# Tuning a minibinder against an actinomycete Aha1-like domain

The target is an Activator of Hsp90 ATPase homologue 1/2-like C-terminal domain-containing protein from Actinomycetes.

Target sequence: MSGSLSALGTASRTARTARLDRVLPATPDEVWRAWTEPDRLPHWFGPVLKGIPGPGVEYVLEGRGEHGDTIVCRVLAWEPSTRLRVTWRYTGETESELRLDLSPTEDGGTRLLLEHVGFGPEADPVDYAAGWHMYTDNLEAHLAGTPGVADSDARWMELMPVYAAASAD

Starting binder sequence: SEDERLIRKFIRQIEEHAGRGEADEAWDAHKELVKVLKRAGPLTPELSERKNDADAQLHVARVAAEAQ

Predicted starting complex, target first:
């Protein structure tokens, strides 16, 4: 396994949650823009297929799957550079909620608290936690201006057993 | 469904190899499982739980292999 593993998050199959707590090398405004601007999202996550994120807005992200999967998001709270709450409905899954909290660090970075809650029975919190870990690795690289994960699928595959073991019970 | 059958097959292979301490073989089965997962629809809760238990066993087997 790689020796540069970023901070491990958590998943709970019982609580139906996934959480990450990461420090990113960019200001809260830069992190906010990376999550909310259609010209930035493709660099670390994926393209916006429809709509533009904004207060009370519904928008659609491209999903990872081979079936043309989508993610329908609806903004529940919009506090620029501080707090984002969106619904999250991946193709075939019950709607869940993604929560982001951003705060500045003393060295000019951002602490990102990511909490994905309300997973229905169709979603696997372990796989989601591994996925957010992989995407956040790519976000960190994007913000730092360094190469991202060379093979995101391989990274996700590597993280799944780690999160499964950490999330047992 | 055919995807469900493949998922159960690869989960069984992970369990069997990990139980024997055959970490590389368990990992190979895990790679095949992930290919199916990328194209499959949502898993039943029963199948999802079994997959996670197998992945946890895989992790234990890999850590044990690295410790040698």
């Amino acid at each position: 396994m790689s020796g540069s593993l970023s901070a491990l998050g958590t998943a709970s199959r019982t609580a139906r949650t996934a959480r990450l707590d990461r420090v990113l090398p960019a200001t809260p405004d830069e992190v906010w823009r990376a999550w909310t601007e259609p010209d930035r999202l493709p660099h670390w996550f994926g393209p916006v297929l429809k709509g533009i994120p904004g207060p009370g807005v519904e928008y659609v992200l491209e999903g990872r799957g081979e079936h043309g999967d989508t993610i329908v998001c609806r903004v529940l709270a919009w506090e620029p550079s501080t707090r984002l709450r969106v619904t999250w409905r991946y193709t075939g899954e019950t709607e869940s909620e993604l929560r982001l909290d951003l705060s500045p660090t003393e060295d000019g970075g951002t602490r990102l608290l990511l909490e994905h809650v309300g997973f229905g029975p169709e979603a696997d919190p372990v796989d989601y936690a591994a996925g957010w870990h992989m995407y956040t690795d790519n976000l960190e690289a994007h913000l730092a201006g360094t190469p991202g994960v060379a093979d995101s699928d391989a990274r996700w595959m590597e993280l799944m057993p780690v999160y499964a073991a950490a999330s047992a019970d | 469904s055919e995807d469900e059958r493949l998922i159960r097959k690869f989960i069984r292979q992970i369990e069997e190899h990990a139980g024997r301490g055959e970490a590389d073989e368990a990992w190979d089965a895990h790679k095949e499982l992930v290919k199916v997962l990328k194209r499959a629809g949502p898993l039943t809760p029963e199948l999802s739980e079994r997959k996670n238990d197998a992945d946890a066993q895989l992790h234990v087997a890999r850590v044990a292999a690295e410790a040698q």

Every structure and binding effect here is a computed prediction, and none has been measured.

## 1. Trp27→Tyr

Does Trp27→Tyr in the binder increase predicted binding, decrease it or leave it unchanged?

Result: It decreases it sharply. Trp27, on the binder's second helix, rests against the target's Met157 and Glu158. With tyrosine there, the binder has no reliably modelled position on the target. The smaller ring may cover this patch less well than tryptophan's broad indole.

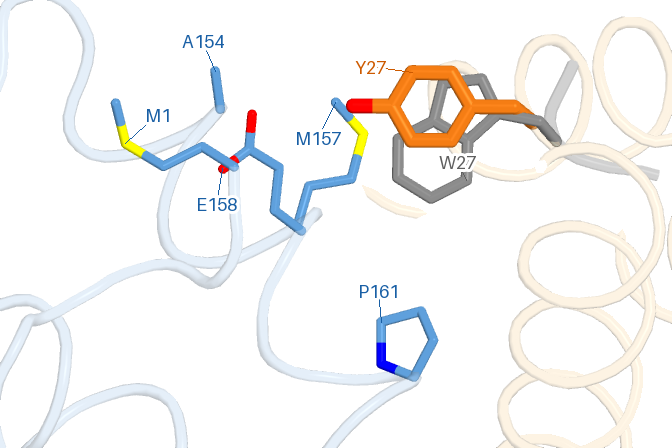
Trp27→Tyr near target Met157, Glu158 and Pro161, with the old side chain gray, the new one orange and target residues blue. Throughout, dashed lines are the polar contacts of just the one model drawn; a bond that most other predictions lack is treated as absent in the text.

## 2. Ala40→Ser

If you try Ala40→Ser, what would you anticipate for binding?

Result: Essentially no predicted change. Ala40 lies in the loop after the binder's second helix and makes no consistent contact with the target. Serine only grazes the target's His67, apparently too little to matter. The starting design remains the running best.

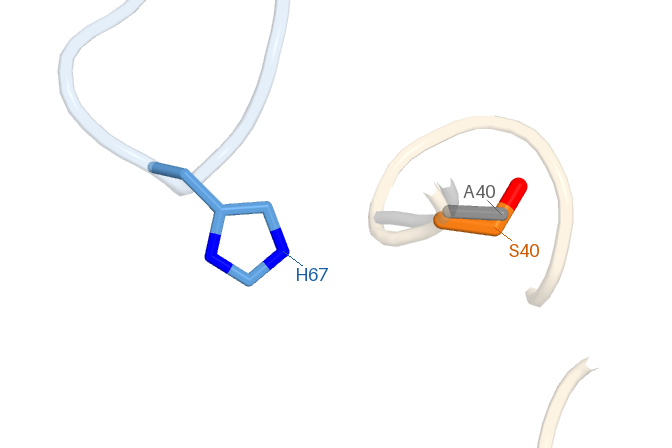
Ala40→Ser beside target His67.

## 3. Lys31→Tyr

Should the Lys31→Tyr variant bind worse than the running best?

Result: Yes, it is predicted to bind much worse. Lys31, on the second helix, lies against the target's Met157. The variant docks differently, with Tyr31 touching the target's Arg64 and His67 and hydrogen bonding to Asp69. These contacts belong to a different arrangement, so they cannot be read as additions to the original interface.

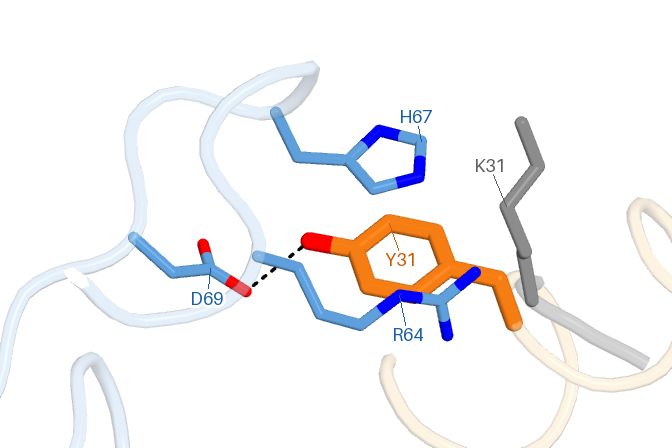
Lys31→Tyr in superimposed designs, with target Arg64, His67 and Asp69.

## 4. Asn52→Thr

If the binder carries Asn52→Thr, does binding get stronger?

Result: No, it is expected to weaken greatly. Asn52, on the third helix, contacts the target's Arg13 and Val126 and hydrogen bonds to Asp124. The threonine variant cannot be placed with confidence. Threonine branches close to the backbone and has less reach, which may suit both the helix and this site poorly.

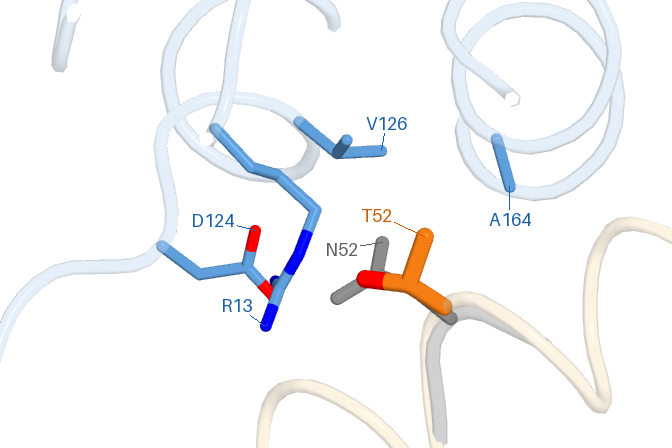
Asn52→Thr in superimposed designs, with target Arg13, Asp124, Val126 and Ala164.

## 5. His30→Tyr

How does His30→Tyr change affinity for the target?

Result: It raises the predicted affinity. His30, on the second helix, hydrogen bonds to the backbone of the target's Met157 and touches Met157, Met160 and Pro161. Tyrosine keeps the hydrogen bond and the contacts with Met157 and Pro161, but not Met160.

Elsewhere, the binder's Lys51 and Asn52 lose their bonds to the target's Asp124, and Pro42 loses touch with Glu122. The contacts alone do not explain the gain, though a larger, less polar ring may suit this hydrophobic surface. Tyr30 joins the running best.

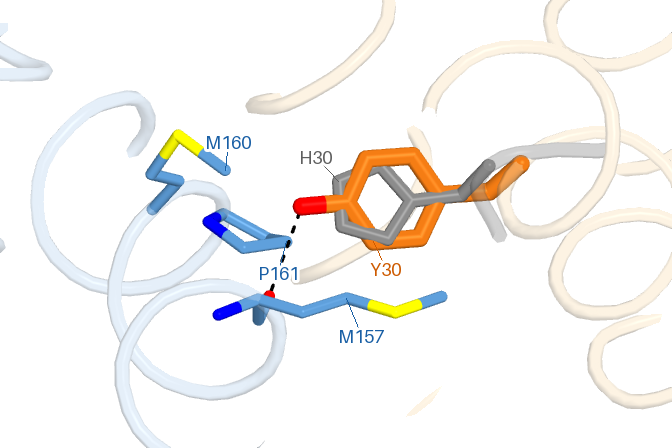
His30→Tyr with target Met157, Met160 and Pro161.

## 6. Trp27→Tyr alongside Tyr30

With Tyr30 in place, how would you describe the impact of Trp27→Tyr?

Result: Strongly negative, according to the prediction. Trp27 still lies against the target's Met157 and Glu158, and replacing it again leaves the docking uncertain. The tyrosine one turn away evidently does not make up for the missing indole.

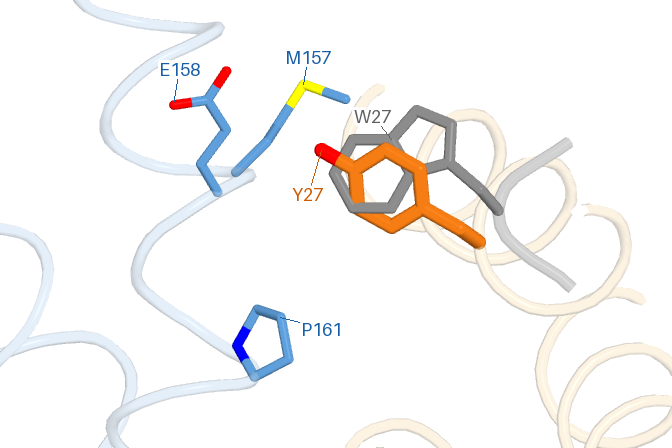
Trp27→Tyr with target Met157, Glu158 and Pro161.

## 7. His59→Tyr

Is binding increased, decreased or unchanged by His59→Tyr?

Result: Predicted binding is decreased. On the third helix, histidine and tyrosine both meet the target's Pro161, Val162 and Ala165. The variant even adds contacts, from binder Pro42 to target Gly92 and Glu122 and from binder Asn52 to target Val126. These changes do not account for the decline, and His59 stays.

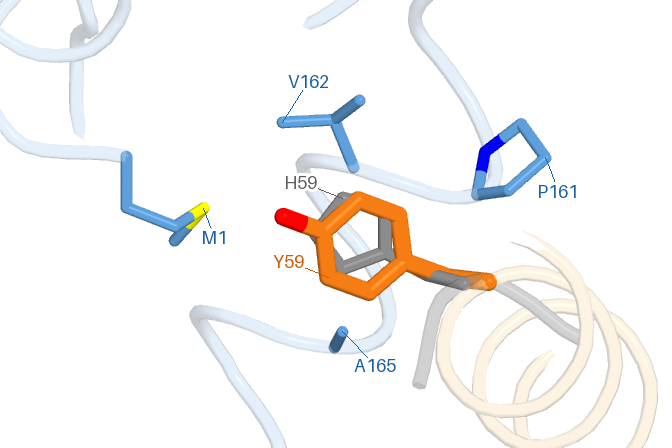
His59→Tyr with target Pro161, Val162 and Ala165.

## 8. Tyr30→Phe

What outcome would you expect from Tyr30→Phe?

Result: Essentially no change in predicted binding. Removing the hydroxyl removes the hydrogen bond to the target's Met157 backbone, but the ring stays against Met157 and Pro161 and also meets Met160. Binder Pro42 gains contact with target Gly92 and Glu122, while binder Asp55 loses Pro161.

The tie suggests that the six-membered ring matters more than the hydrogen bond, or that added packing offsets its loss. The running best keeps Tyr30.

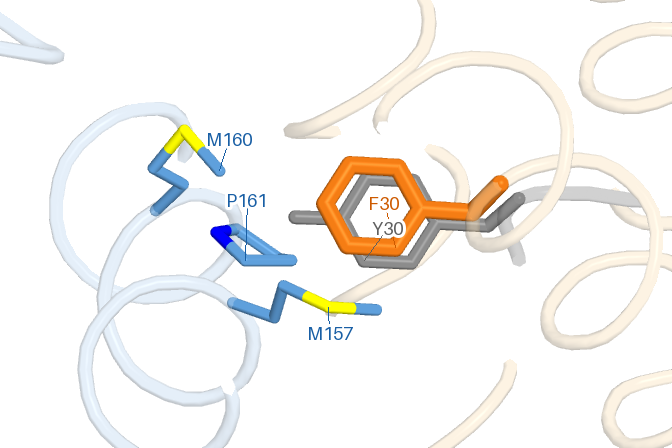
Tyr30→Phe with target Met157, Met160 and Pro161.

## 9. Val60→Glu

Would the Val60→Glu variant bind worse than the running best?

Result: Yes, its modelled binding is worse. Val60, on the third helix, has no stable target contact, and glutamate only brushes the target's Ala165. A salt bridge between binder Arg62 and target Glu158 also disappears. Extra negative charge may be unwelcome near this acidic target, though the contacts do not settle the cause.

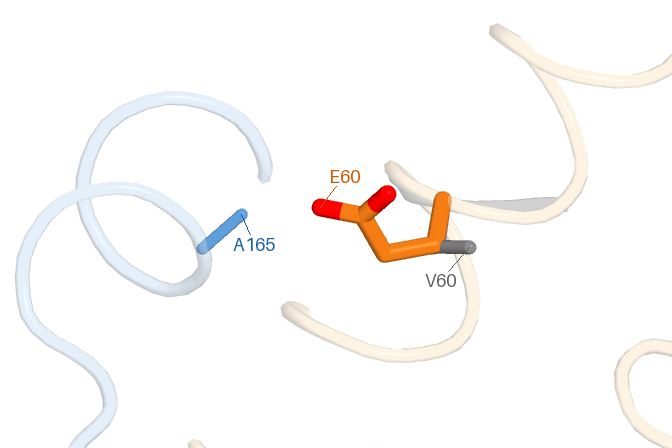
Val60→Glu beside target Ala165.

## 10. Lys51→Leu

Would Lys51→Leu strengthen binding?

Result: No, a large weakening is predicted. Lys51, on the third helix, forms a salt bridge with the target's Asp127. Leucine cannot supply that charge pairing, and the variant finds no dependable docking position. A likely cost is leaving the aspartate without its positive partner.

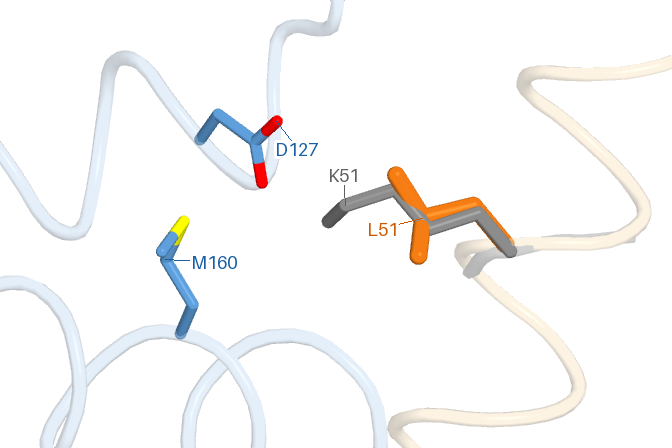
Lys51→Leu in superimposed designs, with target Asp127 and Met160.

## 11. Asn52→Tyr

What does Asn52→Tyr do to affinity?

Result: It raises the computed affinity. In the running best, Asn52 touches the target's Arg13 and Ala164. Tyrosine keeps both, adds Val126 and hydrogen bonds to the backbone of Ala168. Its ring plausibly fills the space better while offering a polar tip at the far end.

Binder Glu49 also gains a salt bridge with target Arg13, and binder Pro42 meets Gly92. The Arg62 bridge to target Glu158 is lost here too, so that bridge appears dispensable. The running best now carries Tyr30 and Tyr52.

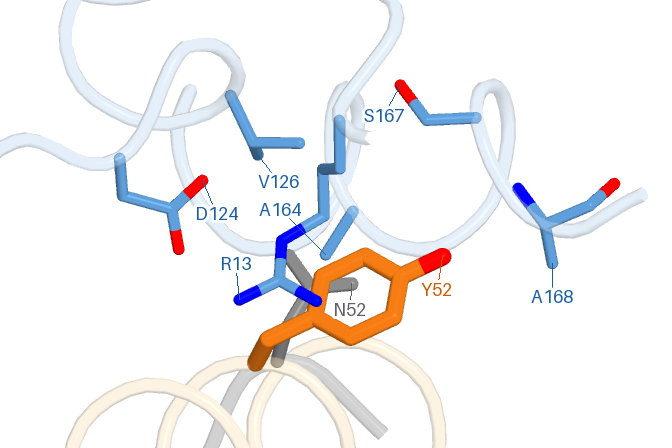
Asn52→Tyr with target Arg13, Val126, Ala164 and Ala168.

## 12. Tyr52→Trp

What is the likely impact of Tyr52→Trp?

Result: Strongly negative for predicted binding. Tryptophan retains the contacts with the target's Arg13, Val126 and Ala164 and adds Ser167, but loses the hydrogen bond to Ala168. Binder Asp55 also loses touch with target Pro161. The contacts only partly explain so large a drop, and the wider indole may simply be the wrong shape for the site.

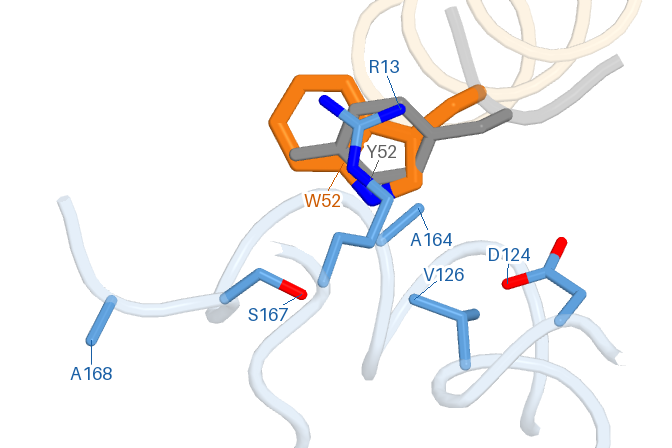
Tyr52→Trp with target Arg13, Val126, Ala164, Ser167 and Ala168.

## 13. Tyr52→Asp

Would you classify binding after Tyr52→Asp as increased, decreased or unchanged?

Result: Greatly decreased, in the prediction. Aspartate removes the ring that lies against the target's Arg13, Val126 and Ala164, and no trustworthy docked structure emerges. The similarly sized asparagine supported docking in earlier designs, which points to charge as part of the problem. Arg13 might seem a good partner for an acid, but the target's Asp124 is also nearby.

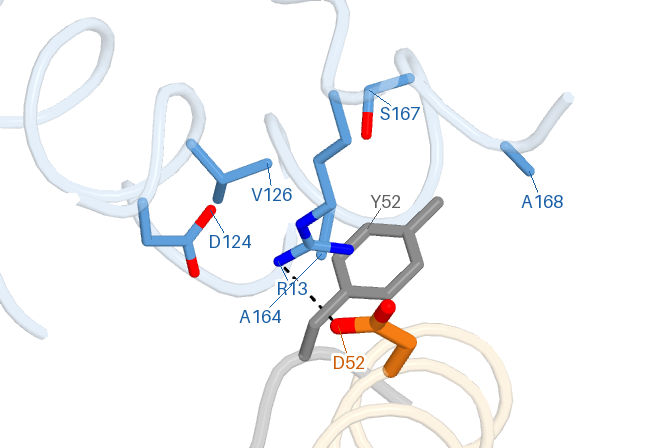
Tyr52→Asp with target Arg13, Asp124, Val126 and Ala164.

## 14. Tyr52→Glu

If you try Tyr52→Glu, what do you anticipate?

Result: A steep decline in expected binding. Glutamate reaches farther than aspartate, yet the binder's placement is again unresolved. It probably shares the same drawbacks, with no ring to cover the target's Val126 and Ala164 and a negative charge near Asp124. Tyr52 stays.

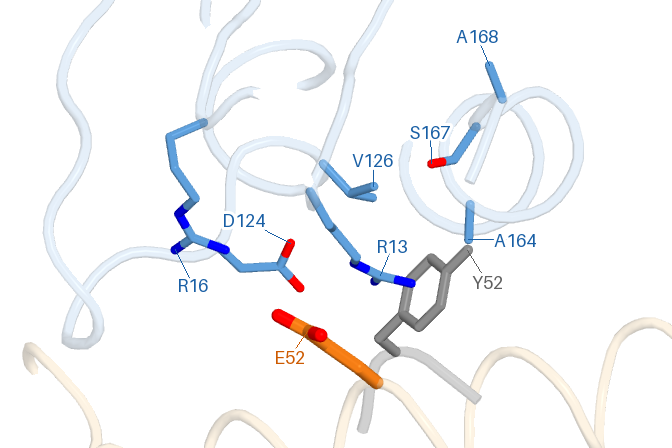
Tyr52→Glu with target Arg13, Arg16, Asp124, Val126 and Ala164.

## 15. Val34→Phe

Should the Val34→Phe variant bind worse than the running best?

Result: No, it is predicted to bind better. Val34, on the second helix, touches only the target's Met157 in the running best. Phenylalanine extends to Asp153, Trp156 and Met160 as well, probably burying nonpolar surface that valine covers poorly. Binder Lys38 gains contact with target Glu66, while binder Asp55 loses Pro161. Phe34 is carried forward with Tyr30 and Tyr52.

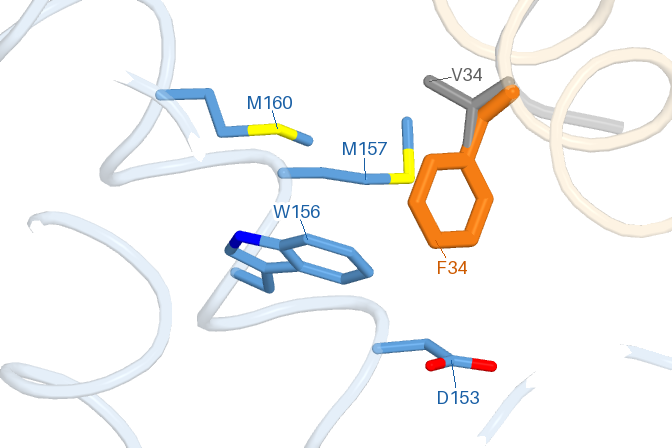
Val34→Phe with target Asp153, Trp156, Met157 and Met160.

## 16. Lys51→Ile

If the binder now carries Lys51→Ile, does binding get stronger?

Result: No, it is modelled as far weaker. The mutation removes the salt bridge to the target's Asp127, and the variant has no convincing bound arrangement. Leucine and isoleucine differ in shape but fare alike, which suggests that the missing charge is what matters.

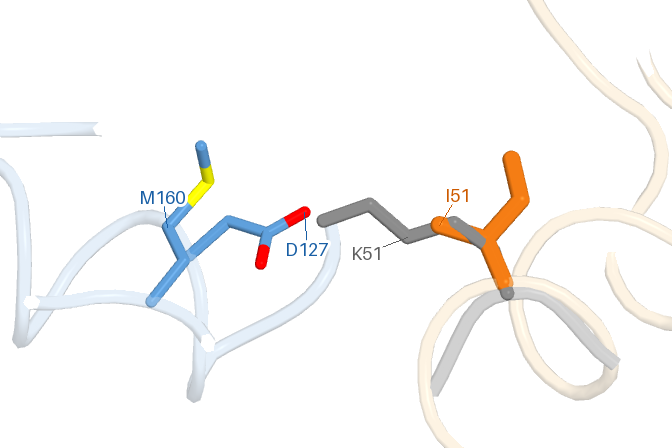
Lys51→Ile in superimposed designs, with target Asp127 and Met160.

## 17. Tyr52→Asp alongside Phe34

With Phe34 in place, how does Tyr52→Asp change affinity?

Result: It lowers the predicted affinity greatly. Tyr52 now lies against the target's Arg13, Val126, Ala164 and Ser167. With aspartate, the docking again becomes uncertain, so the added packing on the second helix does not appear to compensate.

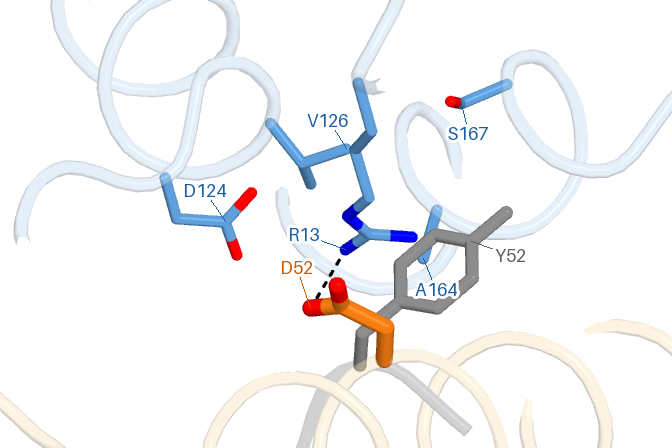
Tyr52→Asp with target Arg13, Asp124, Val126, Ala164 and Ser167.

## The best design and what the target wants

The best design overall combines His30→Tyr, Val34→Phe and Asn52→Tyr. It has a confidently modelled interface and is predicted to bind far better than the starting design.

Final binder sequence: SEDERLIRKFIRQIEEHAGRGEADEAWDAYKELFKVLKRAGPLTPELSERKYDADAQLHVARVAAEAQ

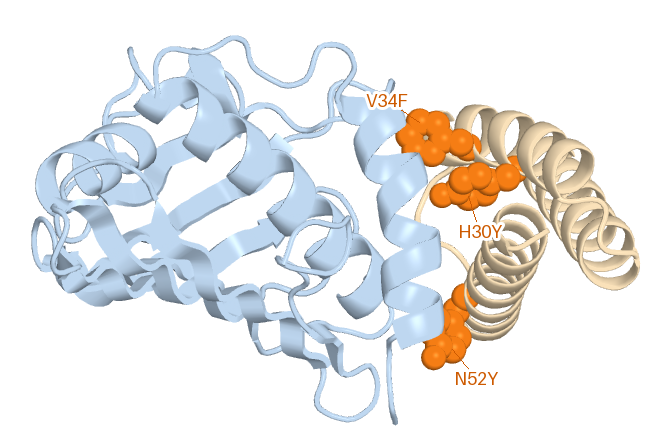
The final complex, with the target pale blue, the binder pale orange and the side chains that differ from the start as orange spheres.

The predictions favor aromatic side chains on the binder's second helix, covering the target's Trp156, Met157, Met160 and Pro161. That means tryptophan at 27, tyrosine or phenylalanine at 30, and phenylalanine at 34, with lysine kept at 31.

On the third helix, they favor lysine at 51 to pair with the target's Asp127, and histidine at 59 against Pro161, Val162 and Ala165. Position 52 does best with tyrosine, seemingly for its fit, since the Ala168 hydrogen bond is absent from the final model. Salt bridges from binder Lys38 to target Asp153 and from binder Glu49 to target Arg13 also feature, though no variant tests them directly.

The predictions disfavor tyrosine at 27, 31 or 59, leucine or isoleucine at 51, threonine, tryptophan or an acid at 52, and glutamate at 60. Larger rings are favored only where they appear to fit, and not at the expense of the charge pairing with the target's Asp127.